Interface variants of a minibinder against a Nautiliaceae HPt domain-containing protein

The starting design is an 84-residue minibinder that rests its first and third helices against an HPt domain-containing protein from Nautiliaceae. All structures and outcomes described here are model predictions, and none comes from an experiment.

Target sequence: MGIQDYLYNEFDSNIIEEFLMMLDIMEDNLDLTIERLYTNYDEAVNDLFRMFHNLKSATAYLKIDRIKNFAHFVEDVLDKAREKHDVKEDLIDWLFKVADQFHEWYGNIDRNEELAPLHPDIFKVPKL

Starting binder sequence: SLSEYLAKSVEIMKEEVKKQEEKNKEVKNPAAKEKVKELIKEIKVLFKKFEKADLKEQVKIHDQLIELIEKVIIINDSEWMKNN

Computed backbone of the complex, before any changes:
Amino acid sequence: MGIQDYLYNEFDSNIIEEFLMMLDIMEDNLDLTIERLYTNYDEAVNDLFRMFHNLKSATAYLKIDRIKNFAHFVEDVLDKAREKHDVKEDLIDWLFKVADQFHEWYGNIDRNEELAPLHPDIFKVPKL
Amino acid sequence: SLSEYLAKSVEIMKEEVKKQEEKNKEVKNPAAKEKVKELIKEIKVLFKKFEKADLKEQVKIHDQLIELIEKVIIINDSEWMKNN
């Protein structure tokens, strides 16, 4: 059973459509926001934190635990990164791995597939 | 295949858990140190269960492993930042 089949069976269509719109917006902006860390670190890191905070909240409500737990983990790392004011290559490299995982799940959801398992490379968190 | 992917993923997890065990030796807060040790014990039980599980159960165990490992990483990193 694909992820959209699950959602439409369990939740009101209006809620699902808001979630899918949120995912589309995040898909369009995630890589660009990571790139902005080079030019405006403080703004970009706060924007990234908000993206993953919102993803966590939405997937918690929809009981998509795999994505919720991922978003929570990324949020915790970004919360620590917000205490810094200097971009580090380790953080950028890690965030692109995070983005790759999100893109894979976005594709699964868009095609109504089962979610792929998380790739454990995201455990290699940056030294902050 | 999914089965091969999950097996490779679990091997990467085992390497990360060994790294976290070493990092935990440097943790000074006794409560945090013991919490990580408890989490690692649960993780090791799940590694053994993974070996005997069918594919559907392996997917579920993989998710459980990820959640526990994330907690270990966050606890150890938070304690490291307090001392450095």

Binder helix 1 follows the target segment from Pro117 to Phe123. Helix 3 also reaches this segment and runs along a helical surface that carries target Arg66, Asn69, Phe73, Asp76 and Lys80. Each variant is made from, and compared with, the baseline, meaning the best design so far, which is initially the starting design.

1. Tyr5Ile and Ile66Thr alter both helices. Binder Tyr5 lies against target Pro117 and His119 and hydrogen-bonds to the backbone of Leu118 and His119, while binder Ile66 touches target Leu118 and Phe123. Against the target, this form is predicted to perform far worse than the baseline. The model cannot place it reliably. Lost hydrogen bonds and a polar group in a nonpolar site are both plausible causes.

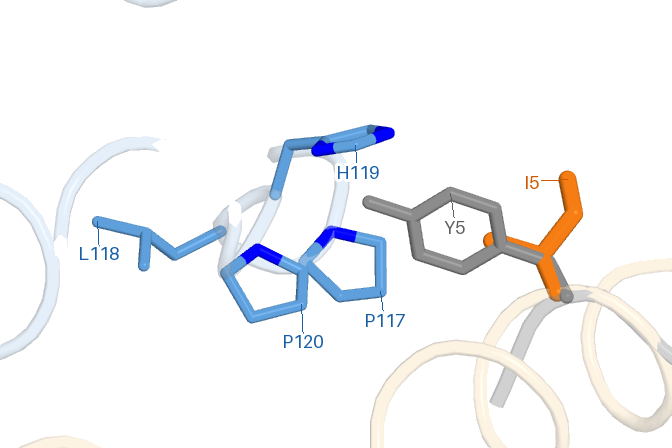
Tyr5Ile is laid onto the baseline pose, with the old side chain gray, the new one orange, and target Pro117, Leu118, His119 and Pro120 blue. Dashes in these pictures mark polar contacts in a single prediction; a bond that most other predictions lack is treated as absent in the text.

2. Leu6Lys and Ile73Thr replace a leucine that touches target Pro117 and an isoleucine that meets target Phe73, Phe123 and Val125. Their predicted effect on binding, judged against the baseline, is a large reduction. No dependable binding mode emerges. Both mutations make hydrophobic contacts more polar, and either could be responsible.

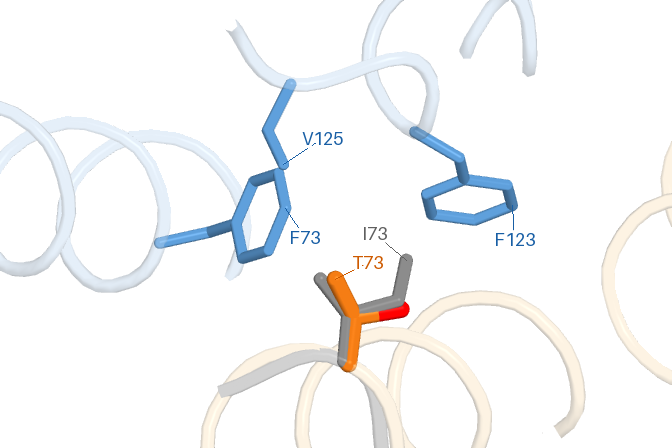
Ile73Thr is superposed on the baseline pose beside target Phe73, Phe123 and Val125.

3. Ile66Phe substitutes an aromatic ring for the helix 3 side chain that touches target Leu118 and Phe123. Applied to this design, it yields a binder predicted to be about equivalent to the baseline, and it is not retained. Phe66 keeps the same partners, while binder Glu70 loses contact with target Phe123. The ring appears to be tolerated in these surroundings without engaging any new target residue.

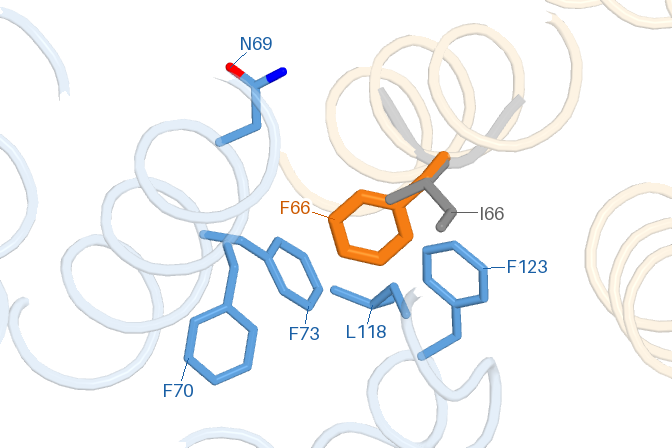
Ile66Phe is shown with target Asn69, Phe70, Phe73, Leu118 and Phe123.

4. Leu2Val shortens a helix 1 residue lying on target Pro117, and Ile66His changes the contact with target Leu118 and Phe123. Our model suggests that the pair severely hinders recognition of the target. The binder's placement becomes uncertain. Since position 66 accepts phenylalanine, the polarity of histidine is a likelier problem than its size, although Leu2Val may contribute.

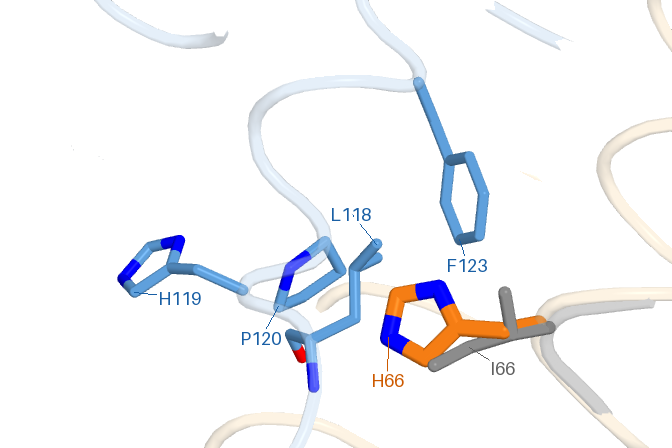
Ile66His is laid onto the baseline pose near target Leu118, His119, Pro120 and Phe123.

5. Leu2Ile and Ser78Ala lie at opposite ends of the interface, where binder Leu2 touches target Pro117 and binder Ser78 hydrogen-bonds to target Lys80. This form is predicted to perform worse than the baseline. Neither new residue keeps a persistent target contact. Alanine lacks the hydroxyl, and the different branching of isoleucine may hold it away from the proline, but their separate costs are unknown.

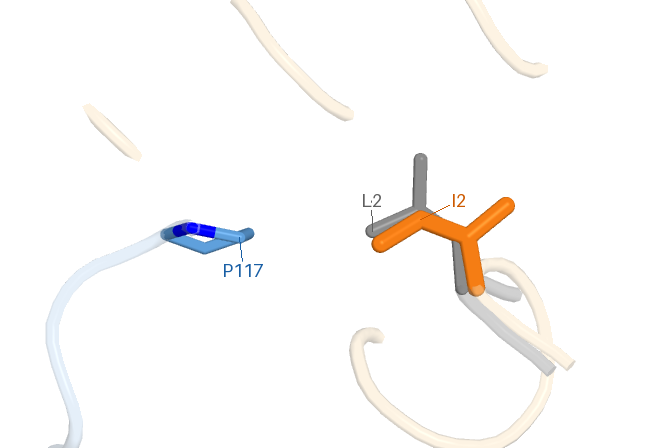
Leu2Ile is shown beside target Pro117.

6. Glu16Arg reverses the charge of a helix 1 residue touching target Phe123, and Asp63Glu lengthens the helix 3 residue that forms a salt bridge with target Arg66. The computed effect on binding is a large reduction from the baseline. No reliable complex is obtained, so contacts cannot show whether charge, reach or something else is responsible.

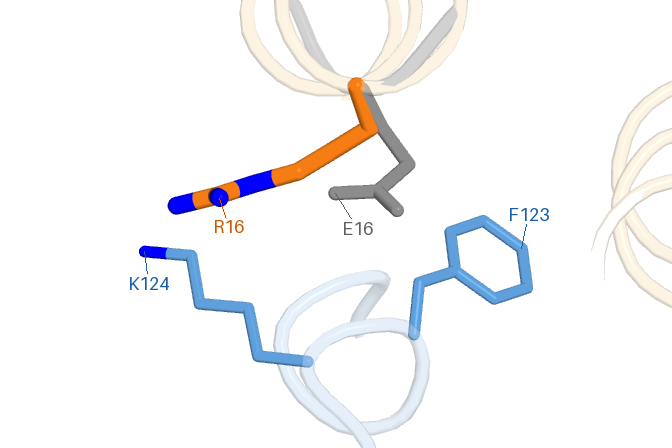
Glu16Arg is superposed on the baseline pose near target Phe123 and Lys124.

7. Leu6Trp enlarges a helix 1 side chain resting on target Pro117. The mutation yields a binder predicted to be far looser than the baseline. The model finds no convincing orientation for it, possibly because the indole is too bulky to let the helix lie against the target loop.

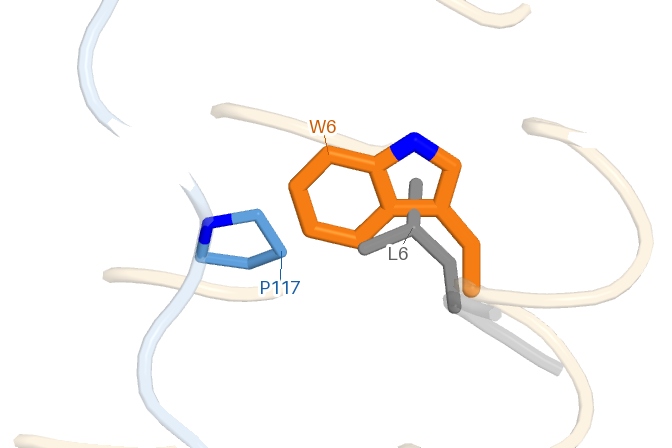
Leu6Trp is shown next to target Pro117.

8. Lys23Glu changes a helix 1 residue with no persistent target contact, and Glu70Ala trims a helix 3 residue lying against target Phe73 and Phe123. Our model suggests that the pair greatly enhances recognition of the target, and both mutations enter the baseline. Binder Glu23 and Asp77 now form salt bridges with target Lys127, which binder Trp80 also touches. Ala70 contacts only target Phe73, and binder Ile73 loses target Val125. The gain may come from complementing the target lysine, removing a carboxylate from an aromatic surface, or both.

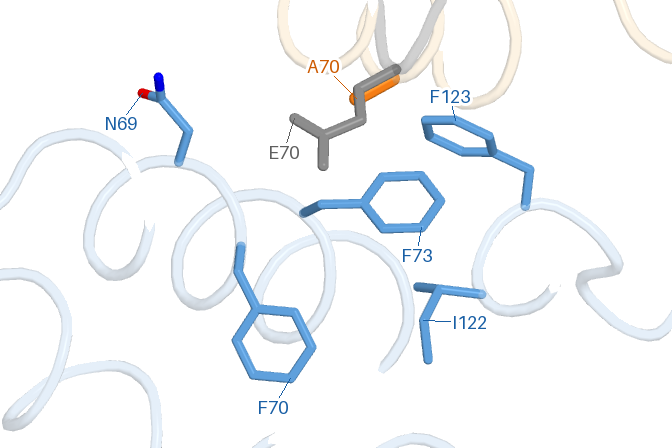
Glu70Ala is shown with target Asn69, Phe70, Phe73, Ile122 and Phe123.

9. Ile74Arg places a charge at a helix 3 position that touches target Phe73 and Asp76. This form is predicted to perform worse than the new baseline. Arg74 forms a salt bridge with target Asp76 but leaves Phe73, and hydrogen bonds appear from binder Tyr5 to the target Pro117 backbone and from binder Glu67 to target Asn69. The added polar contacts apparently do not repay the lost hydrophobic packing.

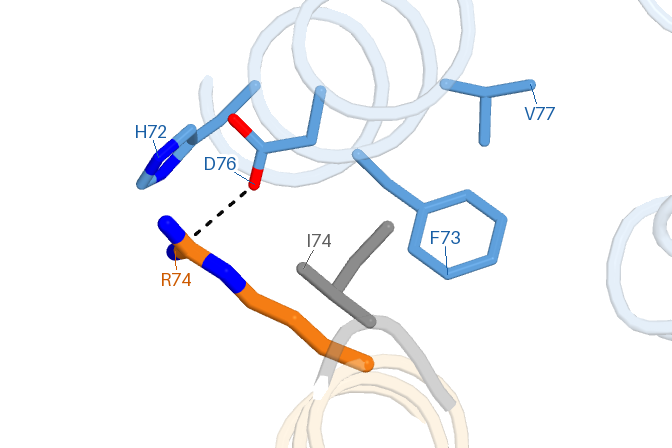
Ile74Arg is shown with target His72, Phe73, Asp76 and Val77.

10. Ile73Met puts an unbranched side chain where the binder's isoleucine meets target Phe73 and Phe123. Its predicted effect on binding, judged against the baseline, is a large reduction. The complex is no longer well defined. Because methionine is also hydrophobic, the site probably depends on the compact, branched shape of isoleucine.

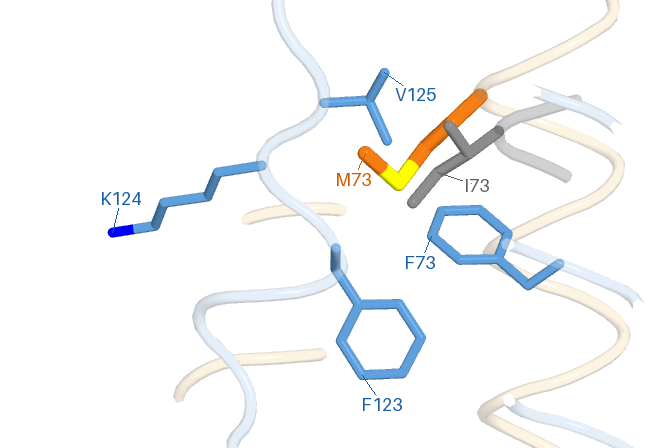
Ile73Met is shown with target Phe73, Phe123, Lys124 and Val125.

11. Ile69Leu, at a helix 3 contact with target Phe123, is combined with Ile74Arg, at the contact with target Phe73 and Asp76. Together they yield a binder predicted to be far looser than the baseline. Leu69 still touches target Phe123, as binder Ala70 now does, and Arg74 again pairs with target Asp76. Binder Tyr5 gains hydrogen bonds to the target backbone at Pro117 and His119, while binder Ser78 loses its bond to target Lys80. The decline exceeds that for Ile74Arg alone, suggesting an added cost from leucine.

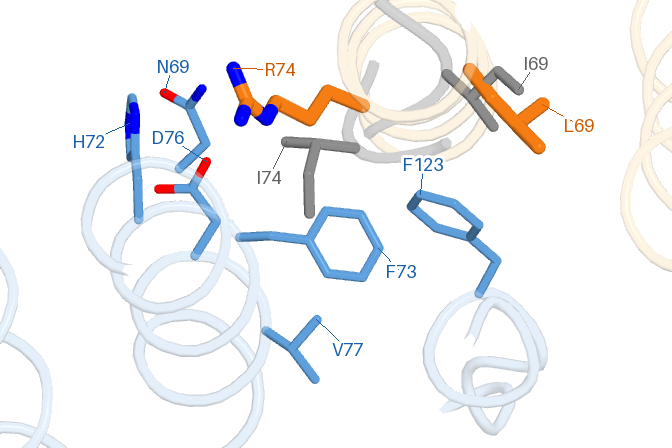
Ile74Arg and Ile69Leu are shown with target Asn69, His72, Phe73, Asp76, Val77 and Phe123.

12. Glu16Ser shortens the side chain on target Phe123, and Ile74Val shortens the one on target Phe73 and Asp76. Our model suggests that these mutations strongly hinder recognition of the target. Ser16 only grazes target Phe123, and Val74 keeps target Phe73 but loses Asp76. Reduced surface coverage is a likely cause, though it cannot be assigned to either position.

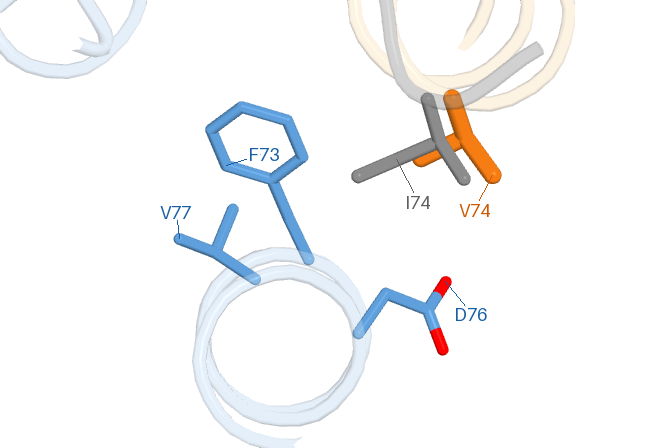
Ile74Val is shown with target Phe73, Asp76 and Val77.

13. Asp63Trp replaces the binder's salt-bridge partner for target Arg66 with a large aromatic residue. Against the target, this form is predicted to perform far worse than the baseline. It cannot be positioned with confidence. Tryptophan removes the complementary charge and may also crowd the site.

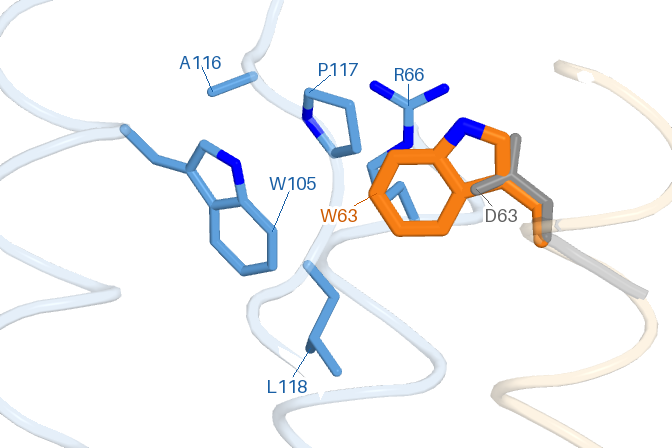
Asp63Trp is laid onto the baseline pose near target Arg66, Trp105, Ala116, Pro117 and Leu118.

14. Ile69Leu alone moves the branch point of a side chain touching target Phe123. Its predicted effect on binding is a reduction relative to the baseline. Leu69 retains that partner, and binder Ile74 gains a backbone hydrogen bond to target Lys80. These contacts do not explain the decline, which may reflect a subtler difference in fit.

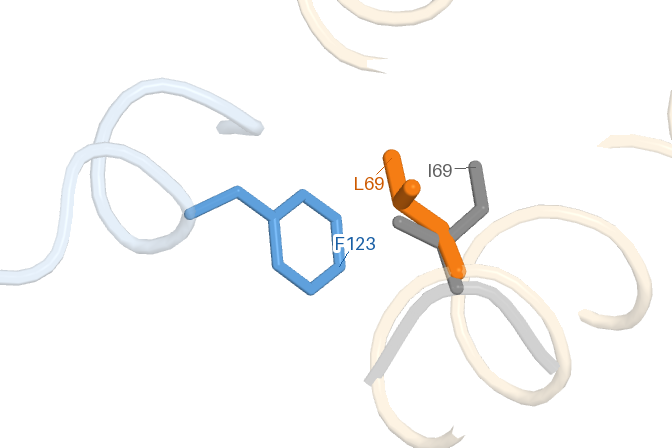
Ile69Leu is shown beside target Phe123.

15. Tyr5Ile and Ser78Ile each remove a hydroxyl. In the baseline, binder Tyr5 rests on target Pro117 and His119 and hydrogen-bonds to His119 and the Leu118 backbone, while binder Ser78 bonds to target Lys80. The mutations yield a binder predicted to be far looser than the baseline. Ile5 scarcely reaches target Pro117, Ile78 touches target Lys80 without a hydrogen bond, and binder Asp77 loses its salt bridge to target Lys127. Together with variant 1, this points to the tyrosine as an anchor, although neither variant isolates it.

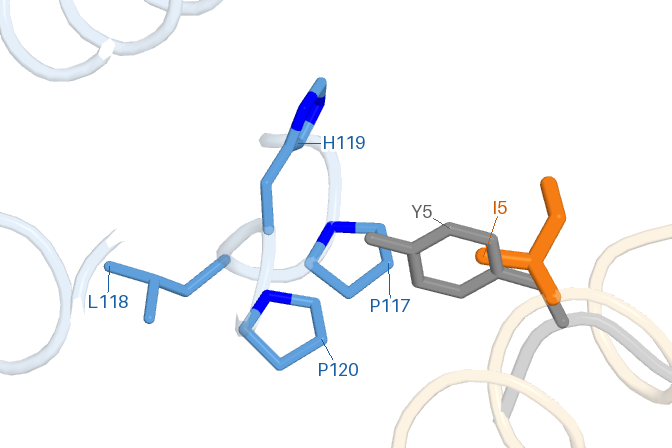
Tyr5Ile is shown with target Pro117, Leu118, His119 and Pro120.

16. Ile73Phe introduces a ring where the binder's isoleucine contacts target Phe73 and Phe123. Our model suggests that it greatly hinders recognition of the target. No trustworthy arrangement of the two proteins results. As with methionine, hydrophobicity seems insufficient without the shape of isoleucine, even opposite aromatic partners.

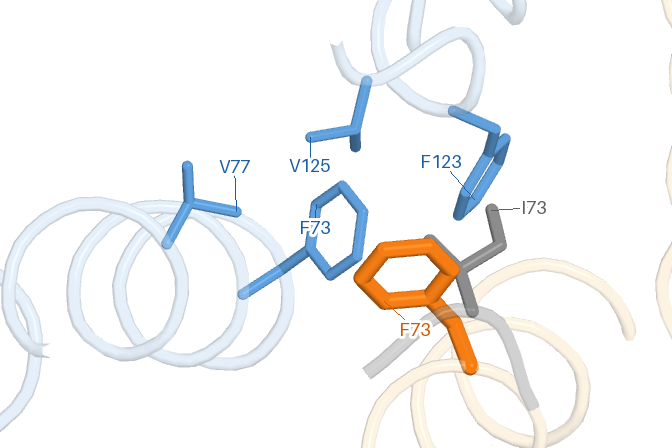
Binder Ile73Phe is shown with target Phe73, Val77, Phe123 and Val125.

17. Ile66Phe is applied to the baseline carrying Glu23 and Ala70, in which Ile66 still touches target Leu118 and Phe123. This form is predicted to perform better than the baseline and replaces it. Phe66 keeps both partners and extends to target Asn69, Phe70, Phe73 and Ile122. The same mutation is about neutral in variant 3. Binder position 70 lies one helical turn away, so its smaller alanine plausibly lets the ring settle further into the site, although an influence of Glu23 is not excluded.

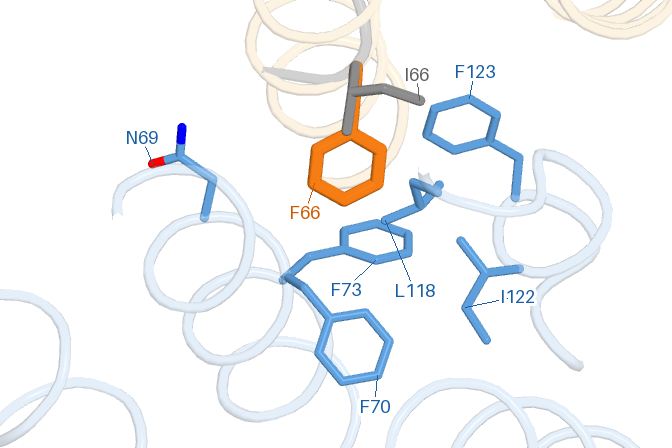
Ile66Phe is shown with target Asn69, Phe70, Phe73, Leu118, Ile122 and Phe123.

The best design in the series is variant 17, which carries Lys23Glu, Ile66Phe and Glu70Ala. It is predicted to bind far better than the starting design, and its interface is modelled with confidence.

Final binder sequence: SLSEYLAKSVEIMKEEVKKQEEENKEVKNPAAKEKVKELIKEIKVLFKKFEKADLKEQVKIHDQLFELIAKVIIINDSEWMKNN

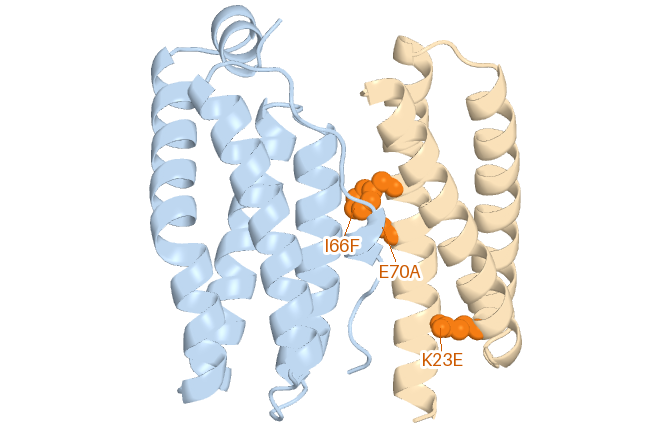
The final complex is shown with the target pale blue, the binder pale orange, and the side chains that differ from the starting design as orange spheres.

The predictions favor a closely fitted hydrophobic face on helix 3, covering the patch around target Phe73, Leu118 and Phe123. Binder position 66 does best with phenylalanine when a small alanine occupies position 70, and positions 69, 73 and 74 favor isoleucine. On helix 1, the preferred residues are Leu2, Tyr5 and Leu6 around target Pro117, with the tyrosine adding hydrogen bonds, and Glu16 reaching target Phe123.

Around this center, the predictions favor acidic or hydrogen-bonding partners for the target's basic residues: binder Asp63 for target Arg66, binder Glu23 and Asp77 for target Lys127, and binder Ser78 for target Lys80. The preferences at binder positions 2, 5, 16, 23, 70 and 78 rest on paired mutations, and that at 77 on contacts alone. The predictions argue against polar residues on the hydrophobic patch, tryptophan at 6 or 63, reshaping the isoleucines at 69 and 73, and trading the packing at 74 for a salt bridge.